Client: The target is a putative zinc ribbon domain-containing protein from candidate phyla bacteria: MTQCIACSMPMVNKEDFGCGNEKALTCIHCTKADGTVKSCEEIFEGGVRFFMSATSASRLEAEKLTRKNMKSLSHWQDKKCSCLDGEVATDKEFGEAMGRL

The starting binder is a nanobody, numbered sequentially along its chain: QVQLVESGGGMVQPGGSLRLSCAASGFKFSAYWMHWVRRAPGKGPEWVSTIQGYNGNAYYADSVKGRFTISRDNAKNTLYLQMNSLKPEDTALYYCAKIDWSFGGGTARKEYWGQGTQVTVSS

Co-folded model of the target and the binder:
């Protein structure tokens, strides 16, 4: 049972892991070609695109949802990332968005 | 093949309680977020609650917060919804769903509804 430390994506099959490496802590989408973790900015934009596409959220809504997810992960809690400094979705907003998936 | 089978519905009076179960198979249950959705007569689907896979964090619609509790038993591949203080407006067909998501992978997959379990709250 493994989740990506950077975005929470479930990593079940080998192809879910960064570079197909089942020992990786990050998923295929959060890992660069050289095996290192993408920047906070890159992963934040990926999350924004995900929520806009998957839940029909506005960009502003999607940013708030992305912050809530990323800030819940310990990987980001000790890192300086200005993308995460804005408004964070409430539990209600996050739950409603998850219901639209 | 993913299967989700809901059970535990029934008829209860207002103020009563029910516990719904969702037996999951065909995927690594513990890896996935799960949620409950309900469909009242003549209405579209309404989100009820979501639970994360790893840390078990839970989220609730305002209409059920404080009355319903979502939980999971990863050893038994089973999702639960404890429903207390039931009201007539909780009458609906209740479904569980598996959530797929990916921050870089395009469209999320909204997998999958079972056949549902009917909850009827009437005096």
């Amino acid at each position: 049972m493994t989740q990506c430390i950077a975005c929470s994506m479930p990593m079940v099959n080998k192809e879910d892991f960064g570079c197909g490496n089942e020992k990786a802590l990050t998923c295929i989408h959060c890992t660069k070609a050289d095996g290192t973790v993408k920047s906070c900015e890159e992963i934040f934009e990926g999350g924004v695109r995900f929520f806009m596409s998957a839940t029909s959220a506005s960009r502003l809504e999607a940013e708030k949802l992305t912050r809530k997810n990323m800030k819940s992960l310990s990987h980001w809690q000790d890192k300086k990332c200005s993308c995460l400094d804005g408004e964070v979705a409430t539990d209600k907003e996050f739950g409603e968005a998850m219901g639209r998936l | 093949q993913v299967q989700l089978v809901e059970s535990g519905g029934g008829m209860v009076q207002p103020g009563g309680s029910l516990r719904l179960s969702c037996a999951a198979s065909g995927f690594k249950f513990s890896a996935y977020w799960m949620h409950w959705v309900r469909r009242a007569p003549g209405k579209g689907p309404e989100w009820v609650s979501t639970i994360q896979g790893y840390n078990g964090n839970a989220y609730y619609a305002d209409s059920v917060k404080g009355r319903f509790t979502i939980s999971r038993d990863n050893a038994k591949n089973t999702l639960y919804l404890q429903m207390n203080s039931l009201k007539p407006e909780d009458t609906a067909l209740y479904y569980c769903a598996k959530i797929d998501w990916s921050f870089g992978g395009g469209t999320a997959r909204k997998e999958y509804w079972g056949q549902g379990t009917q909850v009827t709250v009437s005096s």

Consultant: All structures and binding effects here are computed predictions, not experimental measurements.

Client: Which way does affinity shift with threonine in place of the binder's Ile99?

Consultant: Downward; it is predicted to drop. Ile99, in the CDR3 loop, rests against the target's Met98. Threonine is smaller and more polar, so it may weaken that greasy contact, but the candidate has no reliable bound structure to confirm this. The starting design remains our template, the best so far.

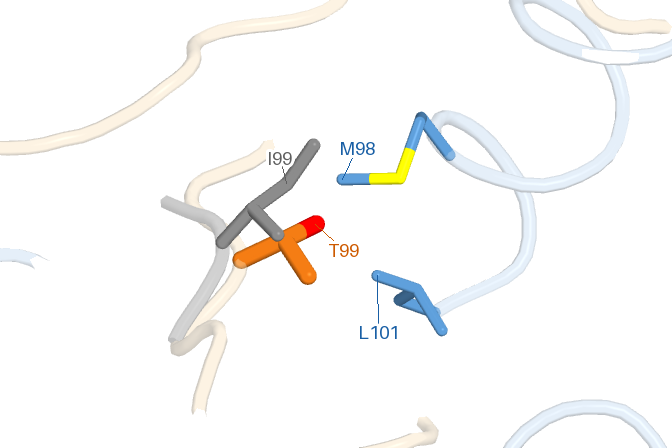
Threonine in place of Ile99, with the old side chain gray, the new one orange, and target residues Met98 and Leu101 blue. Only one of the repeated predictions is pictured each time, with dashes for its possible hydrogen bonds; the text counts only contacts that most of the models share.

Client: If the only differences from the template are tyrosine in place of Trp33, aspartate in place of Tyr54 and threonine in place of Ile99, does binding stay the same?

Consultant: Yes, it is predicted to stay about the same. In CDR1, Tyr33 keeps tryptophan's contact with target Phe94, adds Met98 and hydrogen-bonds to Ser8 and Asn69. In CDR2, Asp54 trades packing against target Met1 and Gln3 for Thr2, while bonding to the Gln3 backbone. Thr99 meets target Leu101 instead of Met98. Gains and losses may cancel, and the template stays.

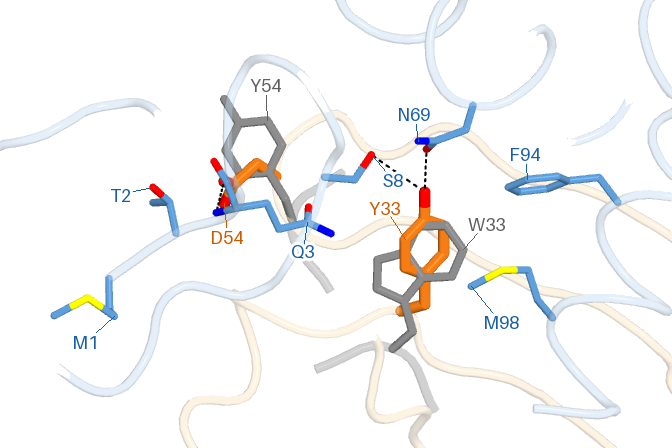
Tyrosine in place of Trp33 and aspartate in place of Tyr54, with target Gln3, Ser8, Asn69 and Phe94.

Client: Would you expect arginine in place of Tyr32, threonine in place of Gly53 and arginine in place of Tyr59 to destabilise the complex?

Consultant: Yes, the modelled complex is less stable. The binder's Tyr32 lies against target Pro10 and Val12, and its Tyr59 against target Lys68 and Phe94, while Gly53 has no steady partner. Arginines may suit these largely nonpolar contacts poorly, especially beside a lysine, though their placement is uncertain.

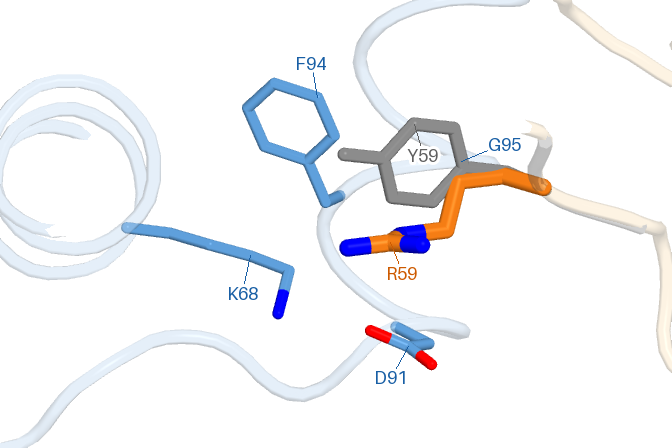
Arginine in place of Tyr59, laid onto the template's pose, with target Lys68, Asp91 and Phe94.

Client: Suppose the binder gets tyrosine in place of Trp101, arginine in place of Gly104 and aspartate in place of Gly105. What happens?

Consultant: Binding is expected to weaken. Trp101 reaches from CDR3 to target Ser8, Phe50, Phe51, Asn69 and Phe94, while both glycines graze target His29. No dependable arrangement emerges, so a smaller ring and a less flexible loop are both possible causes.

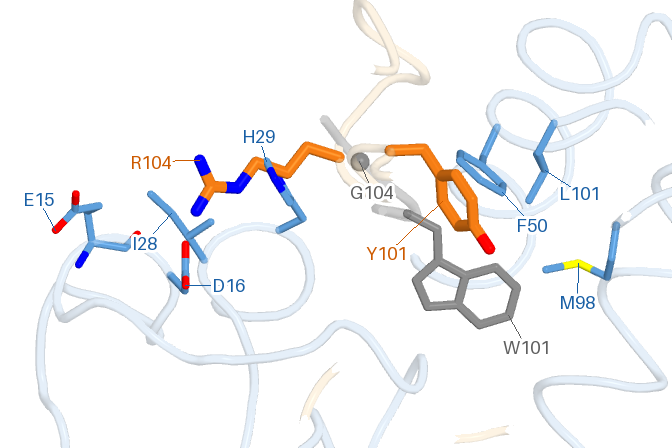
Tyrosine in place of Trp101 and arginine in place of Gly104, laid onto the template's pose, with target His29, Phe50 and Met98.

Client: Predict the direction for proline in place of Trp33, leucine in place of Ile99 and isoleucine in place of Ser102.

Consultant: Downward; computed affinity falls. The binder loses the ring that meets target Phe94 and the serine that hydrogen-bonds to target His29, and reshapes the side chain beside target Met98. Proline may also distort the backbone. The new contacts are unresolved, and no single mutation can be blamed.

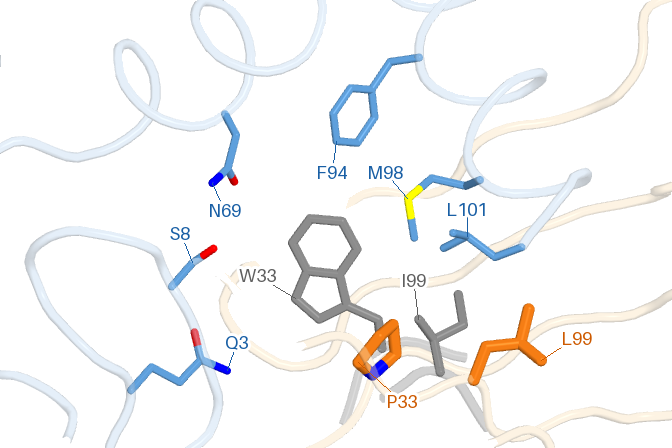
Proline in place of Trp33 and leucine in place of Ile99, with target Phe94, Met98 and Leu101.

Client: Does binding remain the same with tyrosine in place of Trp33, aspartate in place of Tyr54 and glycine in place of Ala108?

Consultant: No, it is predicted to decrease. The first two mutations, facing target Phe94 and Gln3, are tolerated alongside Thr99. This candidate keeps Ile99 and loses Ala108, a CDR3 residue that only brushes target Ala54. Glycine might loosen the loop, but without a trustworthy structure the contacts do not explain the difference.

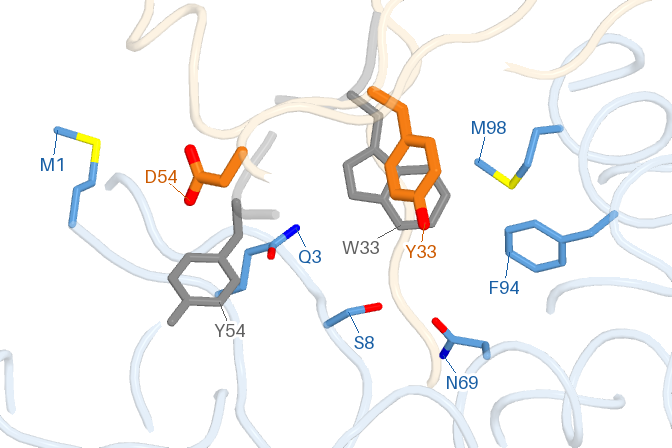
Tyrosine in place of Trp33 and aspartate in place of Tyr54, with target Met1, Gln3, Ser8 and Phe94.

Client: Would leucine in place of Tyr32, methionine in place of Thr50 and histidine in place of Tyr54 destabilise the complex?

Consultant: Yes, that is the prediction. The two tyrosines cover target Pro10, Val12, Met1 and Gln3, and smaller replacements may cover them less well. Thr50, in CDR2, hardly reaches target Met98, and where the longer methionine settles is unclear.

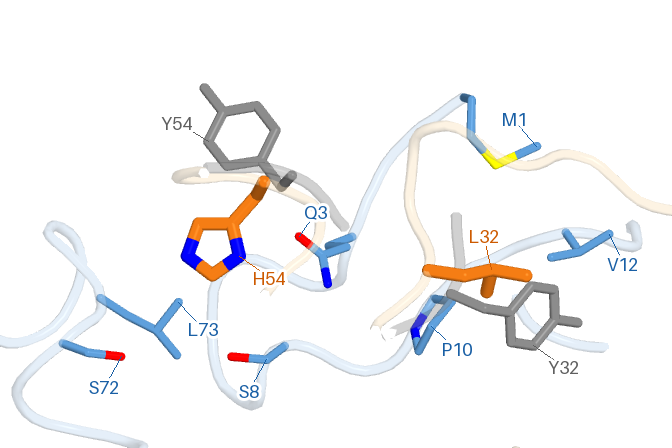
Histidine in place of Tyr54 and leucine in place of Tyr32, with target Met1, Gln3, Pro10 and Val12.

Client: Suppose the sole mutation is alanine in place of Trp33. What happens to binding?

Consultant: It is predicted to weaken. A methyl group can hardly replace the broad ring against target Phe94, and no convincing bound arrangement remains. Since this mutation stands alone, it suggests that bulk matters at binder position 33.

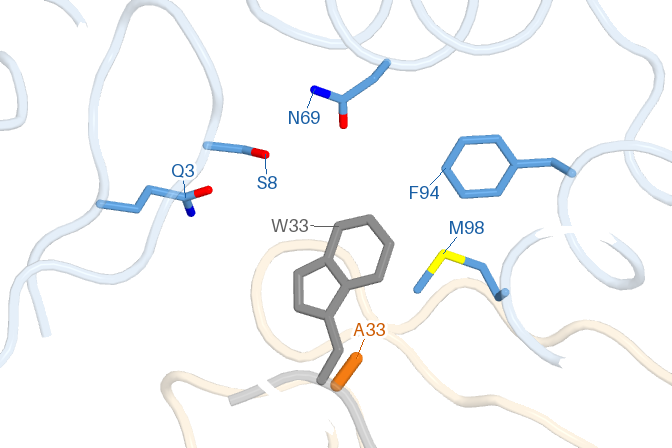
Alanine in place of Trp33, with target Ser8, Phe94 and Met98.

Client: Which way does affinity move with phenylalanine in place of Tyr32, methionine in place of Ile99 and serine in place of Gly104?

Consultant: Downward, by the prediction. These look mild: the binder keeps a ring for target Pro10 and Val12, keeps a nonpolar partner for Met98, and adds only a small side chain near His29. The candidate cannot be placed reliably, and the old contacts offer no clear explanation.

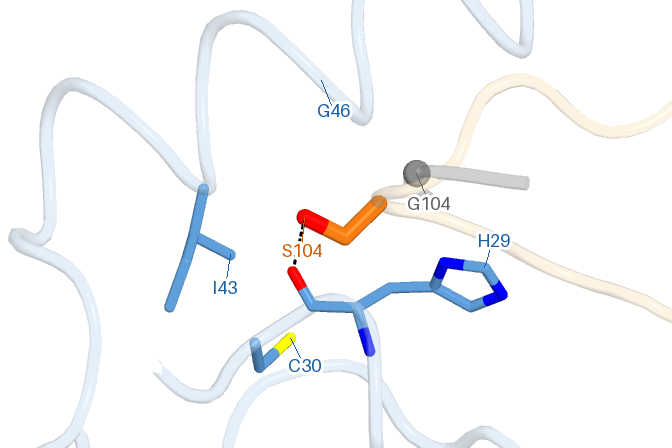
Serine in place of Gly104, with target His29, Cys30, Ile43 and Gly46.

Client: If leucine in place of Gly105 is the only difference, is binding unchanged?

Consultant: No, modelled binding decreases. Gly105 makes only glancing contact with target His29, and leucine's position is undetermined. Perhaps this part of CDR3 lacks room, or needs a backbone shape that glycine adopts more easily.

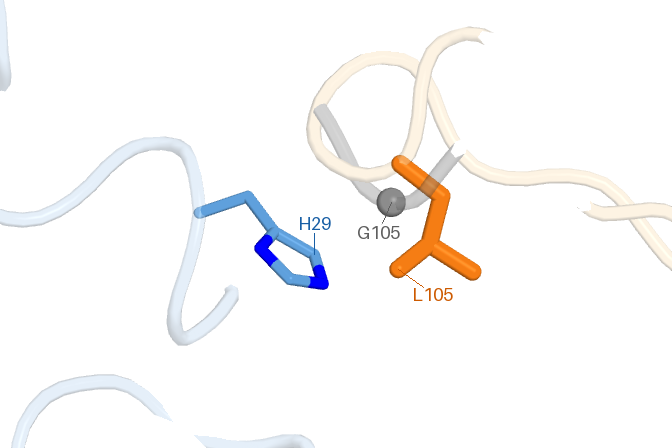
Leucine in place of Gly105, with target His29.

Client: Would you expect asparagine in place of Gln52, aspartate in place of Tyr54 and threonine in place of Ile99 to destabilise the complex?

Consultant: No, it is predicted to be stabilised, and this candidate becomes the template. In CDR2, Gln52 has no steady contact, whereas Asn52 hydrogen-bonds to target Gln3. Asp54 bonds to target Thr2 and the backbone of Thr2 and Gln3, while Thr99 rests against target Leu101. The binder's Ser30 and Ala31 add backbone bonds to that same Thr2 and Gln3 stretch, and its Trp47 gains target Lys92.

Short polar side chains seem to suit the exposed backbone at the target's N-terminus. Still, credit belongs to the combination: Thr99 alone fares worse, and Asp54 with Thr99 brings no gain alongside Tyr33.

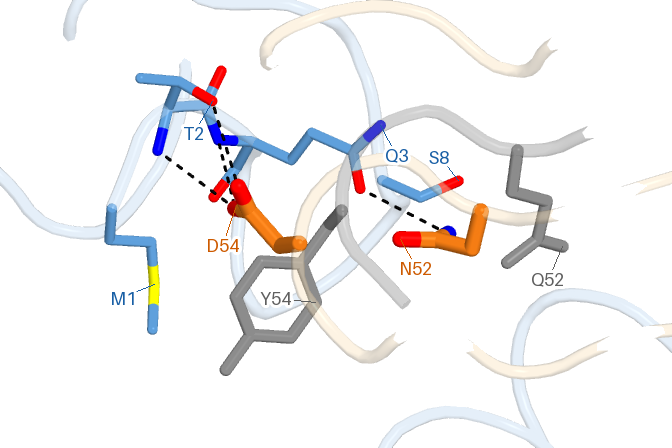
Aspartate in place of Tyr54 and asparagine in place of Gln52, with target Met1, Thr2, Gln3 and Ser8.

Client: Suppose this template gets asparagine in place of Lys28, tyrosine in place of His35 and histidine in place of Asn57. What follows?

Consultant: Binding is expected to weaken. In CDR1, Lys28 touches target Thr2 and Val12, and His35 sits against target Met98 and Gly99. In CDR2, Asn57 bonds to the backbone of target Ser72. Larger residues at 35 and 57 could crowd these contacts, but the new geometry is too uncertain to tell.

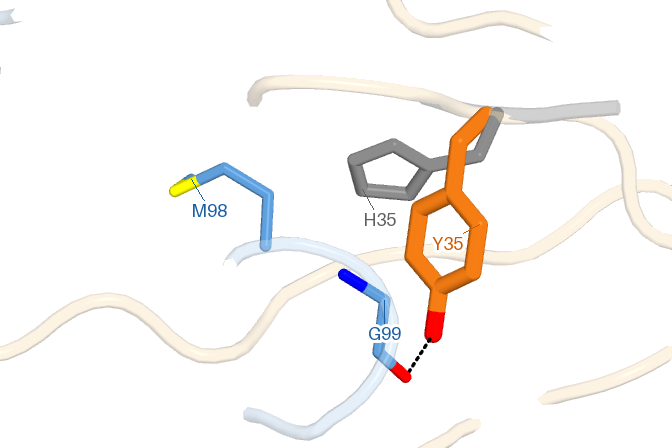
Tyrosine in place of His35, with target Met98 and Gly99.

Client: Predict the shift for proline in place of Trp33, serine in place of Phe103 and aspartate in place of Glu111.

Consultant: Steeply downward; predicted affinity is far lower. Phe103, in CDR3, nestles among target Cys7, Gly47, Phe50, Phe51 and Asn69, and Trp33 covers target Phe94 and Met98. Glu111 merely skims target Leu101. Losing both rings plausibly removes much of the nonpolar packing, though no credible structure emerges and the effects cannot be separated.

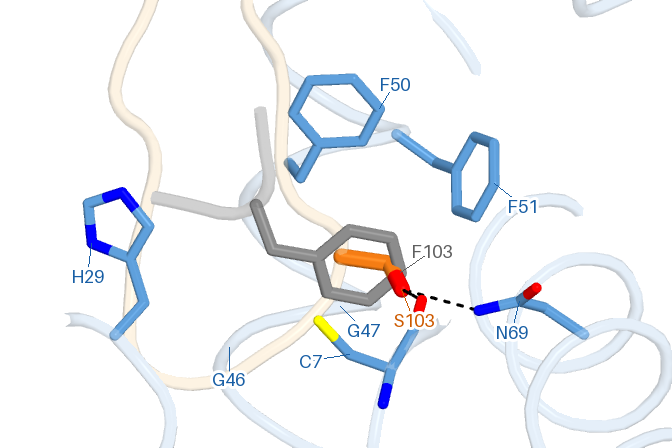
Serine in place of Phe103, with target Cys7, Gly47, Phe50 and Phe51.

Client: With only threonine in place of Lys28, does binding remain the same?

Consultant: Yes, roughly, in the prediction. Thr28 keeps target Val12 but no longer reaches Thr2. The binder's Ser102 also loses its contact with target Met9, and Gly105 its backbone bond to target His29. These contacts appear dispensable, but with no gain the template keeps Lys28.

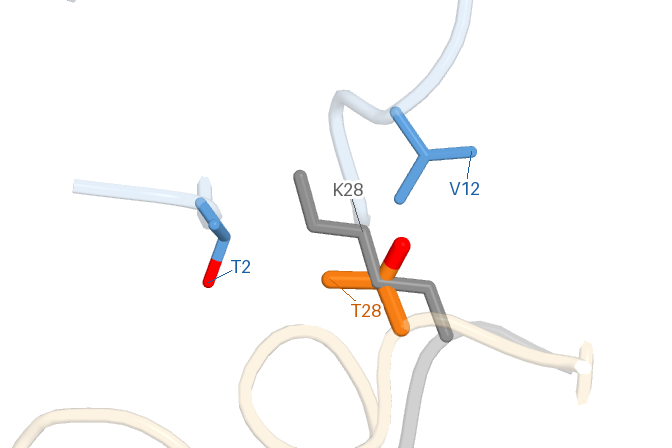
Threonine in place of Lys28, with target Thr2 and Val12.

Client: Would methionine in place of Arg109 destabilise the complex?

Consultant: No, the modelled complex is far more stable. Arg109, in CDR3, scarcely meets target Leu101, whereas Met109 lies against target Phe50, Ala54 and Arg100. A flexible, uncharged side chain probably suits that nonpolar patch and avoids repulsion from the target's arginine. The binder's framework residues Val37, Pro45 and Trp47 also close around target Leu101.

In exchange, the binder's Trp101 gives up target Phe51 and Leu101, and Gly105 its bond to target His29. This single mutation earns the credit and joins the template.

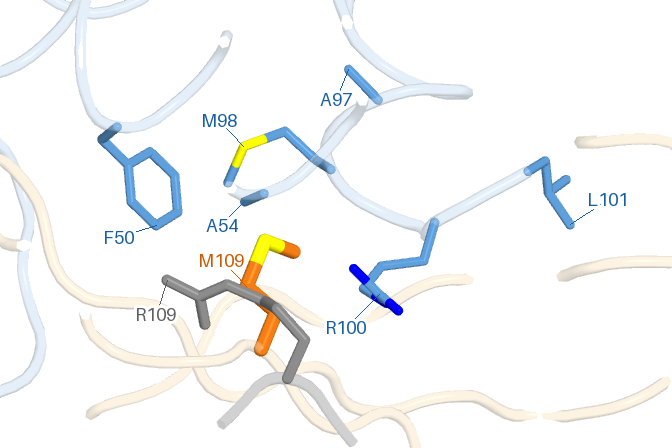
Methionine in place of Arg109, with target Phe50, Ala54, Arg100 and Leu101.

Client: Suppose the binder now gets glutamine in place of Ser30, serine in place of Asp54 and histidine in place of Phe103. What happens?

Consultant: Binding is predicted to weaken greatly. Gln30 touches target Thr2 but loses the backbone bond to it, and Ser54 bonds to target Gln3 but no longer to Thr2. His103 finds backbone hydrogen bonds at target Ile43 and Gly47, yet leaves Phe50 and Phe51. The new bonds may not repay the lost aromatic packing, although the looser hold on the N-terminus could matter too.

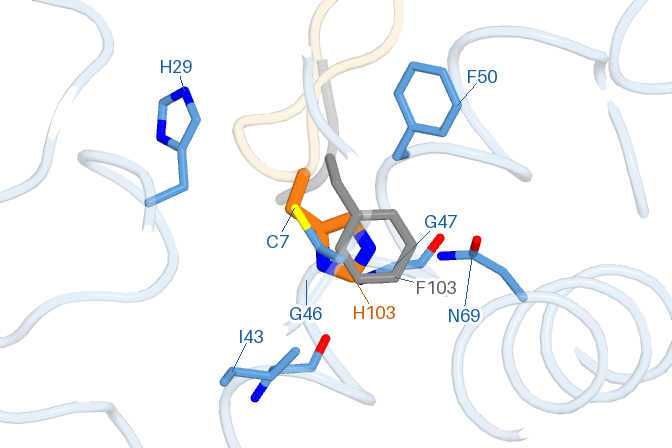
Histidine in place of Phe103, with target Cys7, Ile43, Gly47 and Phe50.

Client: Which direction does affinity take with glutamine in place of Glu111?

Consultant: Neither; computed affinity is about unchanged. Glu111, in CDR3, forms a salt bridge with target Arg100. Glutamine instead leans against that arginine and bonds to the backbone of target Gly99. The binder's Thr99 shifts its packing from target Arg100 to Met98, and Trp101 picks up target Phe51 and Asn69. The salt bridge seems replaceable, but the template keeps Glu111.

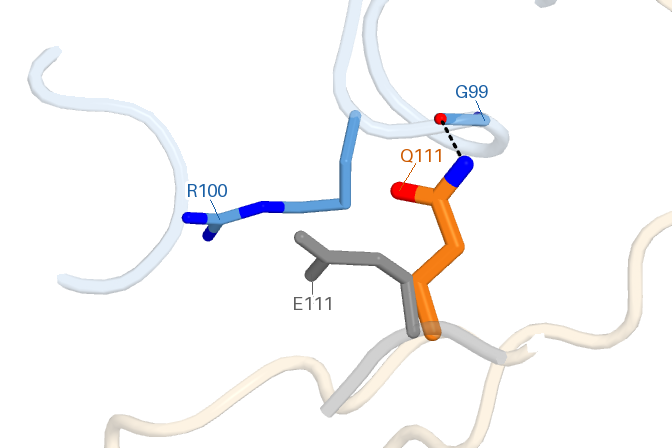
Glutamine in place of Glu111, with target Gly99 and Arg100.

Client: Which design is best overall?

Consultant: The one carrying Asn52, Asp54, Thr99 and Met109. It is predicted to bind far better than the start, with moderate confidence in its interface: QVQLVESGGGMVQPGGSLRLSCAASGFKFSAYWMHWVRRAPGKGPEWVSTINGDNGNAYYADSVKGRFTISRDNAKNTLYLQMNSLKPEDTALYYCAKTDWSFGGGTAMKEYWGQGTQVTVSS

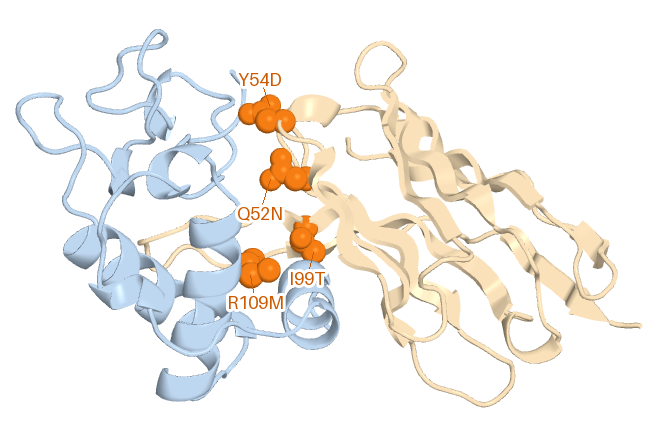
The final complex, with the target pale blue, the binder pale orange and side chains that differ from the start as orange spheres.

Client: What does this target want from a binder?

Consultant: The predictions favor a nonpolar core with polar edges. The binder's Trp101, Phe103 and Met109 gather around target Phe50, Trp33 covers target Phe94 and Met98, and the framework cups target Leu101. The clearest evidence supports a bulky side chain at 33 and methionine over arginine at 109. Support for the aromatic rings at 101 and 103 comes from their contacts and from combined mutations.

At the target's N-terminus, the predictions favor short hydrogen-bonding side chains, the binder's Asn52 and Asp54, accompanied by Thr99 in CDR3. Binder positions 28 and 111 tolerate threonine and glutamine respectively.

They argue against stripping the ring from 33, putting a polar residue at 103, adding bulk at Gly105, or introducing Thr99 by itself.